Mutations in a minibinder designed against Spo0A from Ruminococcus sp.

The target was a sporulation initiation factor Spo0A C-terminal domain-containing protein, possibly represented here by a single domain: MNTTTLITTDETLIQHISETLIELGISQKYKGFNYVKDVIYLWMNTPIESDTYKSILKIVGQKYSIGPMSVNGAIKNALDAAWFCRTVNKNHELFEYLKSNQTFPPLPSEFVVVMTALIRNGNKIE

The starting design was a minibinder of 64 residues: SEIERTLRQAQREARGHPTAEMFADQASGLYRLYVESGDDSPAAQRRILAKLRRLLAMVRRATQ

Folding the sequences together gives this model.
């Protein structure tokens, strides 16, 4: 019986997104950590034809009582810190993967796409 | 267009291969962002096509 595959609660998915962000080296000390977590969650649950990245930024901004450009900027700050710190710490295979598909450092919107694909397909970070 | 053909090729070749499907999903998401941007300048077209071609190559490696 495989009843565990029936349910991915919002909390389970959000926790998995958080864990993946931590494994990539995104620091929880940045406000952008929680923002990008919420953006990834919404991007994963958005039909490809219905909502845009900018609309998702607006939704997250409303949750935190800030503008969508402030959400995006905070995400960029968190990514920039993680990206450059990666060059001084152990290299993770995910950053290799991100480099092959992104400008340097990655744009928040492009990072969200990559992360969503990683998480949606259940890929291991090994 | 060449962009759309590359995307569809990646999706078709990735079918049934979980790791390859991850790369095709990235290609689809990047294409969605490209369309959303409204920027179809030659530079933007070159950038998205290069990204999709790299992802198609990764699909192919993951299916080998």
């Amino acid at each position: 019986m495989n009843t565990t595959t029936l349910i991915t609660t919002d909390e389970t998915l959000i926790q998995h997104i958080s864990e993946t962000l931590i494994e990539l080296g995104i620091s929880q000390k940045y406000k952008g950590f929680n923002y990008v977590k919420d953006v990834i969650y919404l991007w994963m649950n958005t039909p490809i034809e219905s909502d845009t990245y900018k609309s998702i930024l607006k939704i997250v901004g409303q949750k935190y009582s800030i503008g969508p450009m402030s959400v995006n900027g905070a995400i960029k700050n968190a990514l920039d810190a993680a990206w450059f710190c990666r060059t001084v710490n152990k290299n993770h295979e995910l950053f290799e993967y991100l480099k092959s598909n992104q400008t340097f450092p990655p744009l928040p919107s492009e990072f969200v796409v990559v992360m969503t694909a990683l998480i949606r397909n259940g890929n291991k970070i090994e | 267009s060449e962009i759309e053909r590359t995307l569809r090729q990646a999706q078709r070749e990735a079918r049934g291969h979980p790791t390859a499907e991850m790369f095709a999903d990235q290609a689809s998401g990047l294409y969605r962002l490209y369309v959303e941007s409204g920027d179809d300048s030659p530079a933007a077209q070159r950038r998205i096509l290069a990204k999709l071609r790299r992802l198609l190559a990764m699909v192919r490696r993951a299916t080998q």

The site was largely helical. It included a nonpolar surface formed by the target's Y97, V113, V114, A117 and L118, with the polar S100, E110 and N121 nearby, and a region comprising W43, Y53 and the loop between them. The binder's second helix lay across this site, presenting M22, F23, D25, Q26, L30, R32, L33 and E36, while its third helix contributed K51 and R54. All structures and effects on binding described here were computed, and none was measured.

1. The mutation E21D was predicted to boost binding greatly. Both glutamate and the shorter aspartate, on the binder's second helix, only grazed the target's N121. Elsewhere, the binder's F23 gained a contact with the target's E96, but the contacts offered no clear explanation for so large an effect. This became the best design so far, and D21 was carried forward.

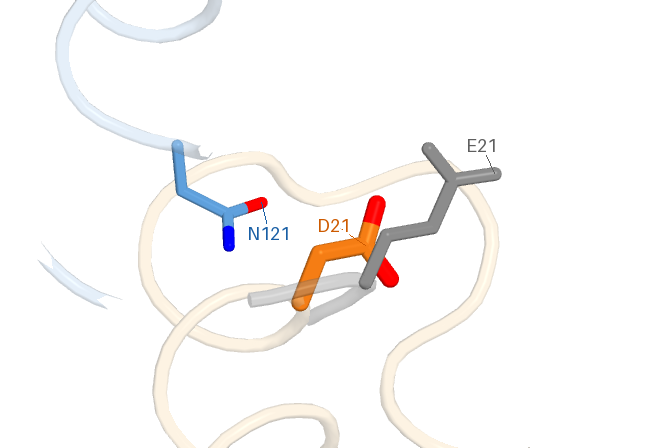
The E21D mutation beside the target's N121, with the old side chain in gray, the new one in orange and target residues in blue. Dashes in these pictures mark polar contacts in a single prediction; only those that persist from model to model count as bonds in the text.

2. With P18R, the modelled interaction became much weaker. Proline, near the start of the second helix, had scarcely reached the target's N121, and arginine did no more. Farther along, the binder's F23 moved from the target's E96 to Y97 and L33 gained Y53, while L30 lost Y97 and M58 lost E96. The arginine may have shifted the binder's seating, although its own contacts did not show how. Proline was retained.

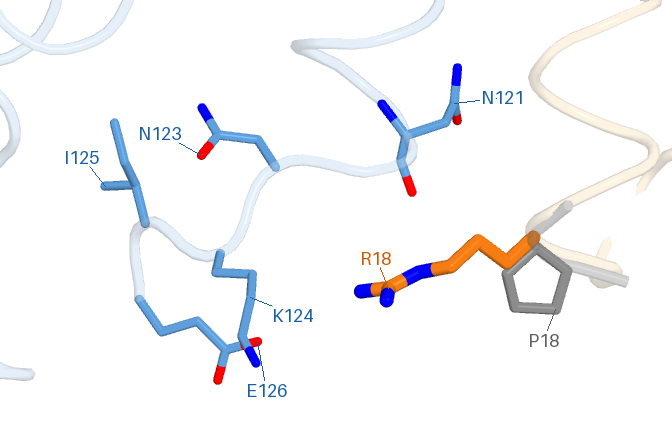
The P18R mutation with the target's N121, K124, I125 and E126.

3. R54E, on the third helix, was expected to reduce affinity sharply. Arginine had rested against the target's Y97 and S100, whereas glutamate only brushed S100 and N101. The binder's L30 and L55 also lost contact with Y97, although M22 and F23 gained it. A negative charge was plausibly unwelcome in a region flanked by the target's acidic E96 and E110. The mutation was not kept.

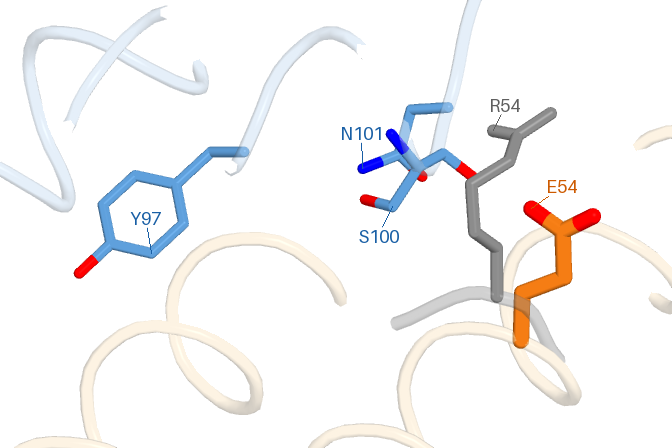
The R54E mutation with the target's Y97, S100 and N101.

4. E36R made the design far less likely to bind, by the model. Glutamate, late in the second helix, had lain against the target's T52 and Y53 and hydrogen bonded to the Y53 backbone. With arginine, the complex could not be placed reliably. A longer, positively charged side chain probably could not replace glutamate as a hydrogen bond acceptor there, and E36 stayed.

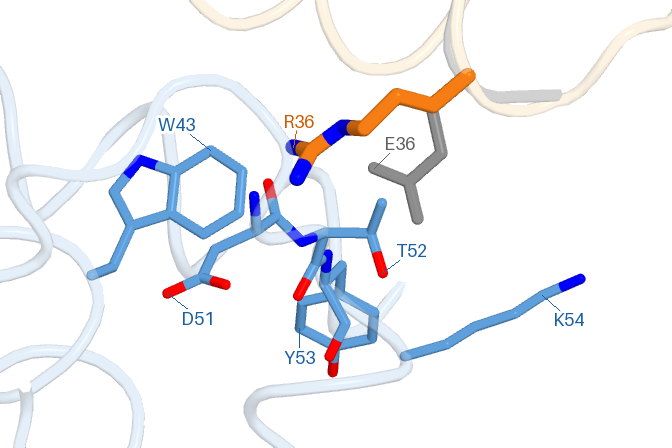
The E36R variant laid onto the earlier design's pose, with the target's D51, T52, Y53 and K54.

5. P18K left predicted binding essentially unchanged. Lysine, like proline, made only glancing contact with the target's N121. Neither the removal of proline nor a positive charge alone therefore seemed to account for design 2, whose result may have been particular to arginine. The best design so far still carried only E21D.

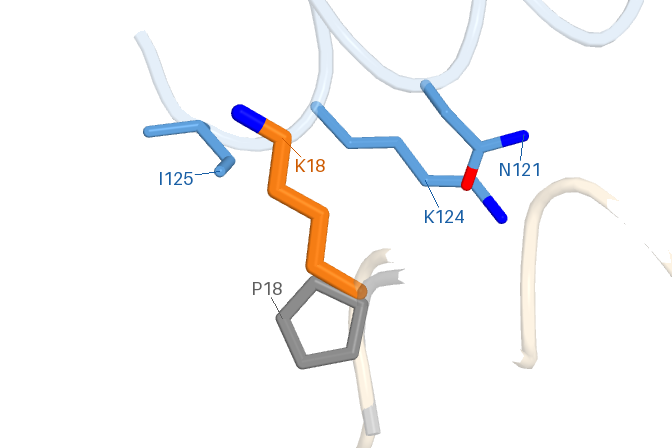
The P18K mutation with the target's N121, K124 and I125.

6. L33V was expected to hurt binding severely. Leucine had projected from the second helix onto the target's S109, E110 and V113, and the valine variant yielded no dependable binding arrangement. Valine is also hydrophobic, but it is shorter and less favorable in a helix, so it may have failed to fill the same space. Leucine was kept.

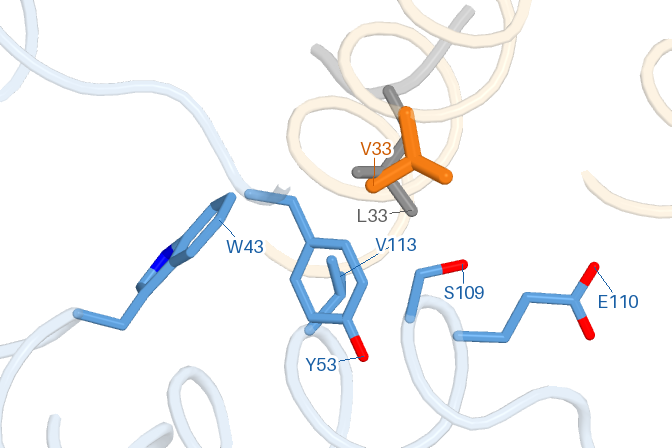
The L33V mutation with the target's W43, Y53, S109, E110 and V113.

7. Q26I was expected to enhance affinity substantially. Glutamine, in the middle of the second helix, had contacted the target's V114 and A117; isoleucine kept both and added Y97. The binder's M22 also gained A117 and L33 gained Y53, while F23 and M58 lost E96 and L30 lost Y97. A hydrocarbon side chain probably suited this nonpolar patch better than an amide, which is costly to bury without hydrogen bond partners. E21D/Q26I became the best design so far and the basis for further mutation.

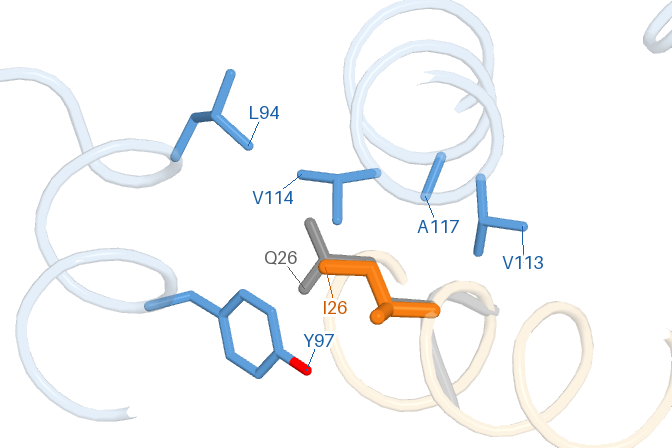
The Q26I mutation with the target's L94, Y97, V113, V114 and A117.

8. L33Y was predicted to diminish binding markedly. Leucine now nestled among the target's W43, Y53, S109 and V113, of which tyrosine retained only Y53 and S109. The binder also lost the contact of I26 with A117, the hydrogen bond from E36 to the Y53 backbone and the salt bridge from K51 to E110. Such scattered losses suggested that the large ring had displaced the binder, and the mutation was discarded.

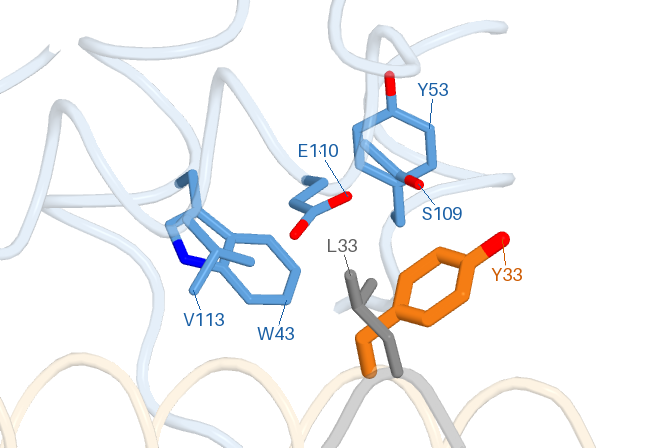
The L33Y mutation with the target's W43, Y53, S109 and V113.

9. The modelled interaction was much weaker with L33F. Phenylalanine touched the same target residues as leucine, but the binder's L30 lost V113, L30 and K51 gained Y97, and M58 gained E96. These changes alone did not explain the size of the effect. Together with the valine and tyrosine results, it suggested that the pocket required leucine's size and shape as well as hydrophobicity. L33 again stayed.

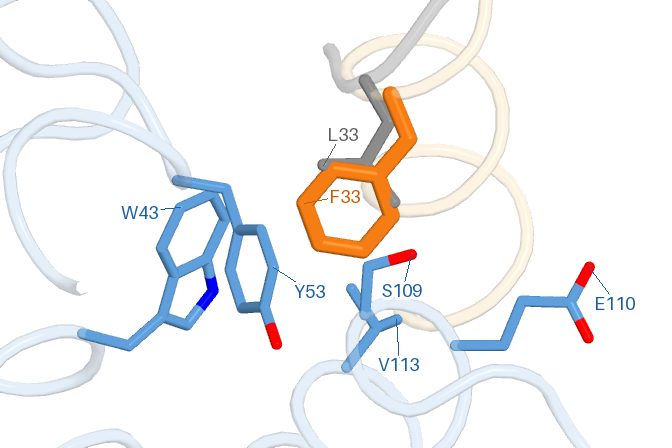
The L33F mutation with the target's W43, Y53, S109 and V113.

10. M58L had no appreciable effect on expected affinity. Methionine and leucine both lay against the target's Y97 from the third helix, so either nonpolar side chain appeared adequate. The binder's P18 newly touched the target's K124, and R61 formed a salt bridge with E96, without evident benefit. The mutation was not carried forward.

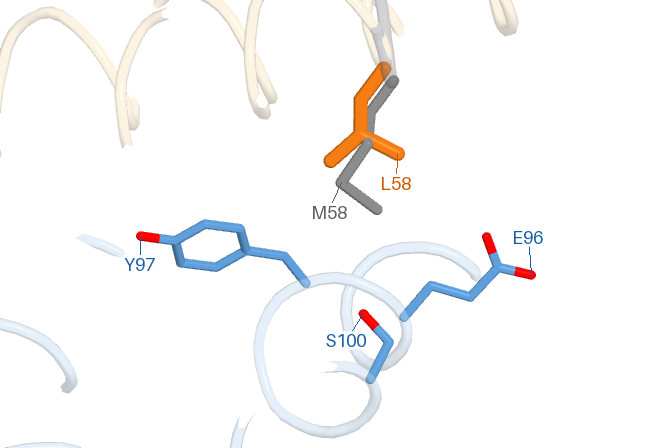
The M58L mutation with the target's E96, Y97 and S100.

11. With E36Q, the design was about as likely to bind as before, by the model. Glutamine preserved the contact with the target's T52 and the hydrogen bond to the Y53 backbone, and added another to the D51 backbone. The salt bridge from the binder's R61 to E96 also appeared. Read alongside E36R, this implied that length and hydrogen bonding mattered more here than negative charge. Glutamate was retained.

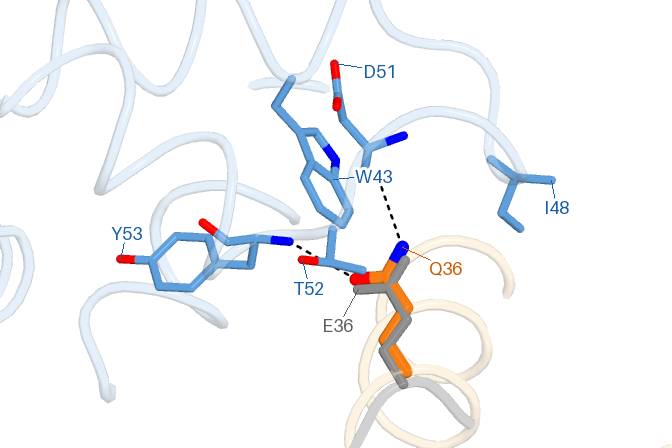
The E36Q mutation with the target's D51, T52 and Y53.

12. K51N was expected to reduce affinity. Lysine had reached from the third helix to form a salt bridge with the target's E110, whereas the short, neutral asparagine only skimmed Y97, N101 and E110. The binder's R32 also lost its contact with the target's I48. The missing charge pair was the likeliest cause, and K51 was kept.

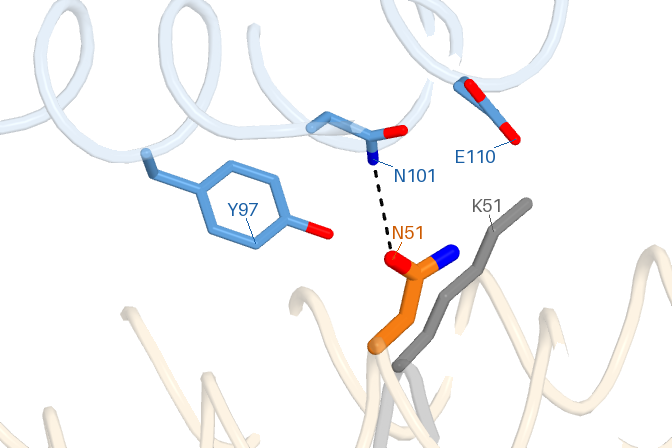
The K51N mutation with the target's Y97, N101 and E110.

13. L55Y was predicted to diminish binding. Leucine, on the third helix, had sat against the target's Y97; tyrosine gave up that contact and made only marginal ones with N101 and V114. The larger, more rigid side chain apparently could not occupy leucine's place beside the ring. The best design so far was unchanged.

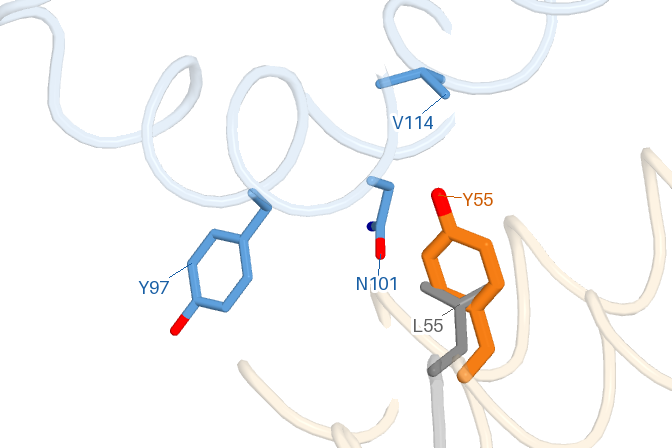
The L55Y mutation with the target's Y97, N101 and V114.

14. I26R made binding far less likely, by the model. Isoleucine had fitted against the target's Y97, V114 and A117, and with arginine no trustworthy complex emerged. Burying a long, charged side chain against this nonpolar patch would presumably carry a heavy cost, and I26 was retained.

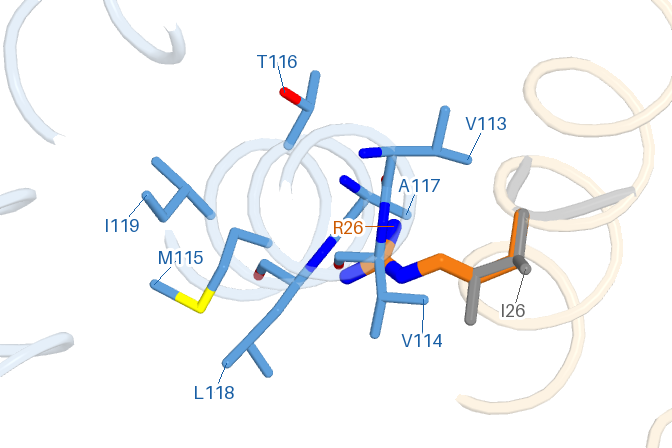
The I26R variant laid onto the earlier design's pose, with the target's V113, V114, A117 and L118.

15. I26D was expected to hurt binding greatly. In place of isoleucine's packing against the target's Y97, V114 and A117, aspartate left the binder's position uncertain. Since a short acid fared as poorly as a long base, the patch seemed to disfavor charge of either sign, consistent with the predicted gain from Q26I. Isoleucine stayed.

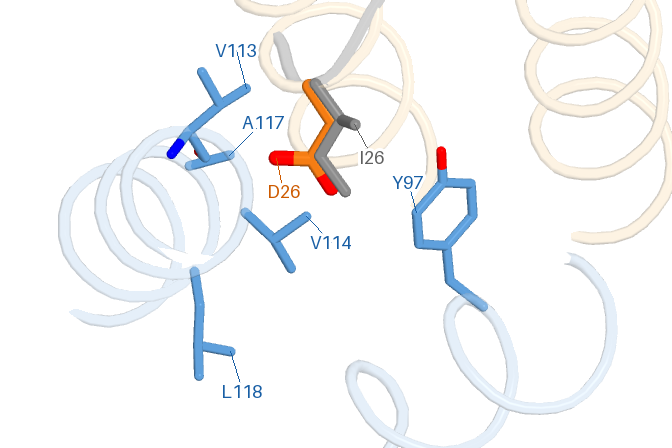
The I26D variant laid onto the earlier design's pose, with the target's Y97, V114 and A117.

16. The modelled interaction held roughly steady with L30F. Leucine, on the second helix, had contacted the target's E110 and V113, and phenylalanine extended this to Y97 and V114. Unlike position 33, this position evidently had room for a ring, but the wider contact brought no predicted advantage. The mutation was not adopted.

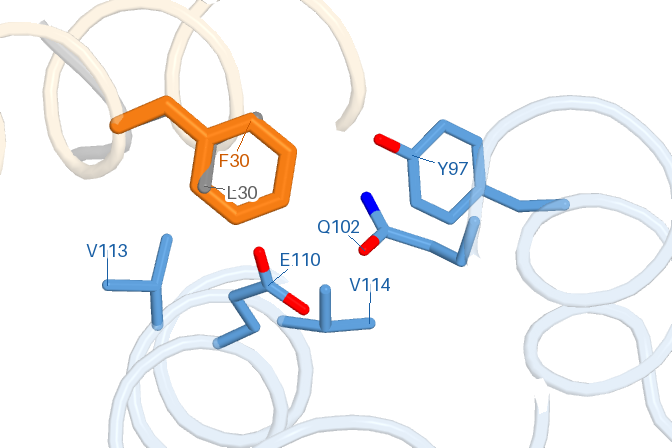
The L30F mutation with the target's Y97, E110, V113 and V114.

17. R54S made little difference to predicted binding. In the best design so far, arginine hydrogen bonded to the target's S100 backbone and to N101, against which it also packed; serine hardly reached either. These interactions thus seemed dispensable, suggesting that design 3 had suffered more from glutamate's charge than from the loss of arginine, although it predated Q26I. R54 was left in place.

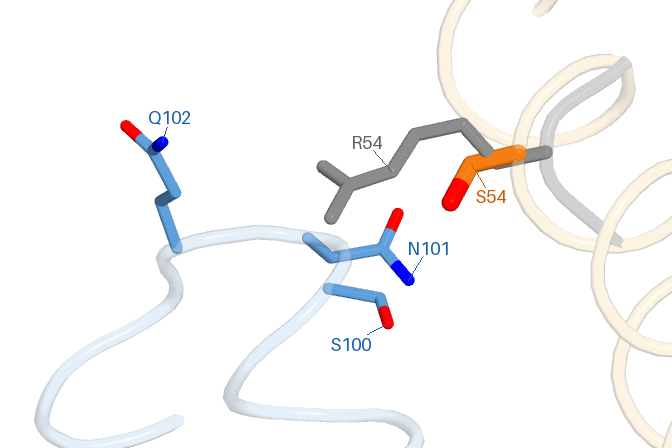
The R54S mutation with the target's S100 and N101.

The best design overall was E21D/Q26I, which had a confidently modelled interface and was expected to bind far better than the starting design: SEIERTLRQAQREARGHPTADMFADIASGLYRLYVESGDDSPAAQRRILAKLRRLLAMVRRATQ

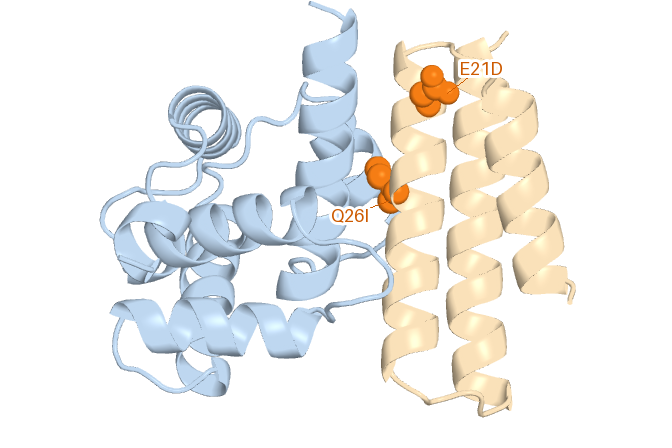
The final complex, with the target in pale blue, the binder in pale orange and the side chains changed by E21D/Q26I as orange spheres.

For this target, the predictions favored a hydrophobic helical face with isoleucine at binder position 26, against the target's Y97, V114 and A117, and leucine at 33, among W43, Y53, S109 and V113. Between them, position 30 accepted leucine or phenylalanine. Beside the target's Y97, leucine was preferred to tyrosine at 55, and methionine or leucine served at 58. The binder's M22, F23, D25 and R32 also contacted the target but were never varied.

Around this core, the predictions favored lysine at 51 to pair with the target's E110, and glutamate or glutamine at 36 to hydrogen bond with the Y53 backbone. Aspartate was preferred at 21 for reasons the contacts left unclear, and 54 tolerated arginine or serine. They argued against either charge at 26, valine or aromatic rings at 33, arginine at 18 or 36, asparagine at 51 and glutamate at 54.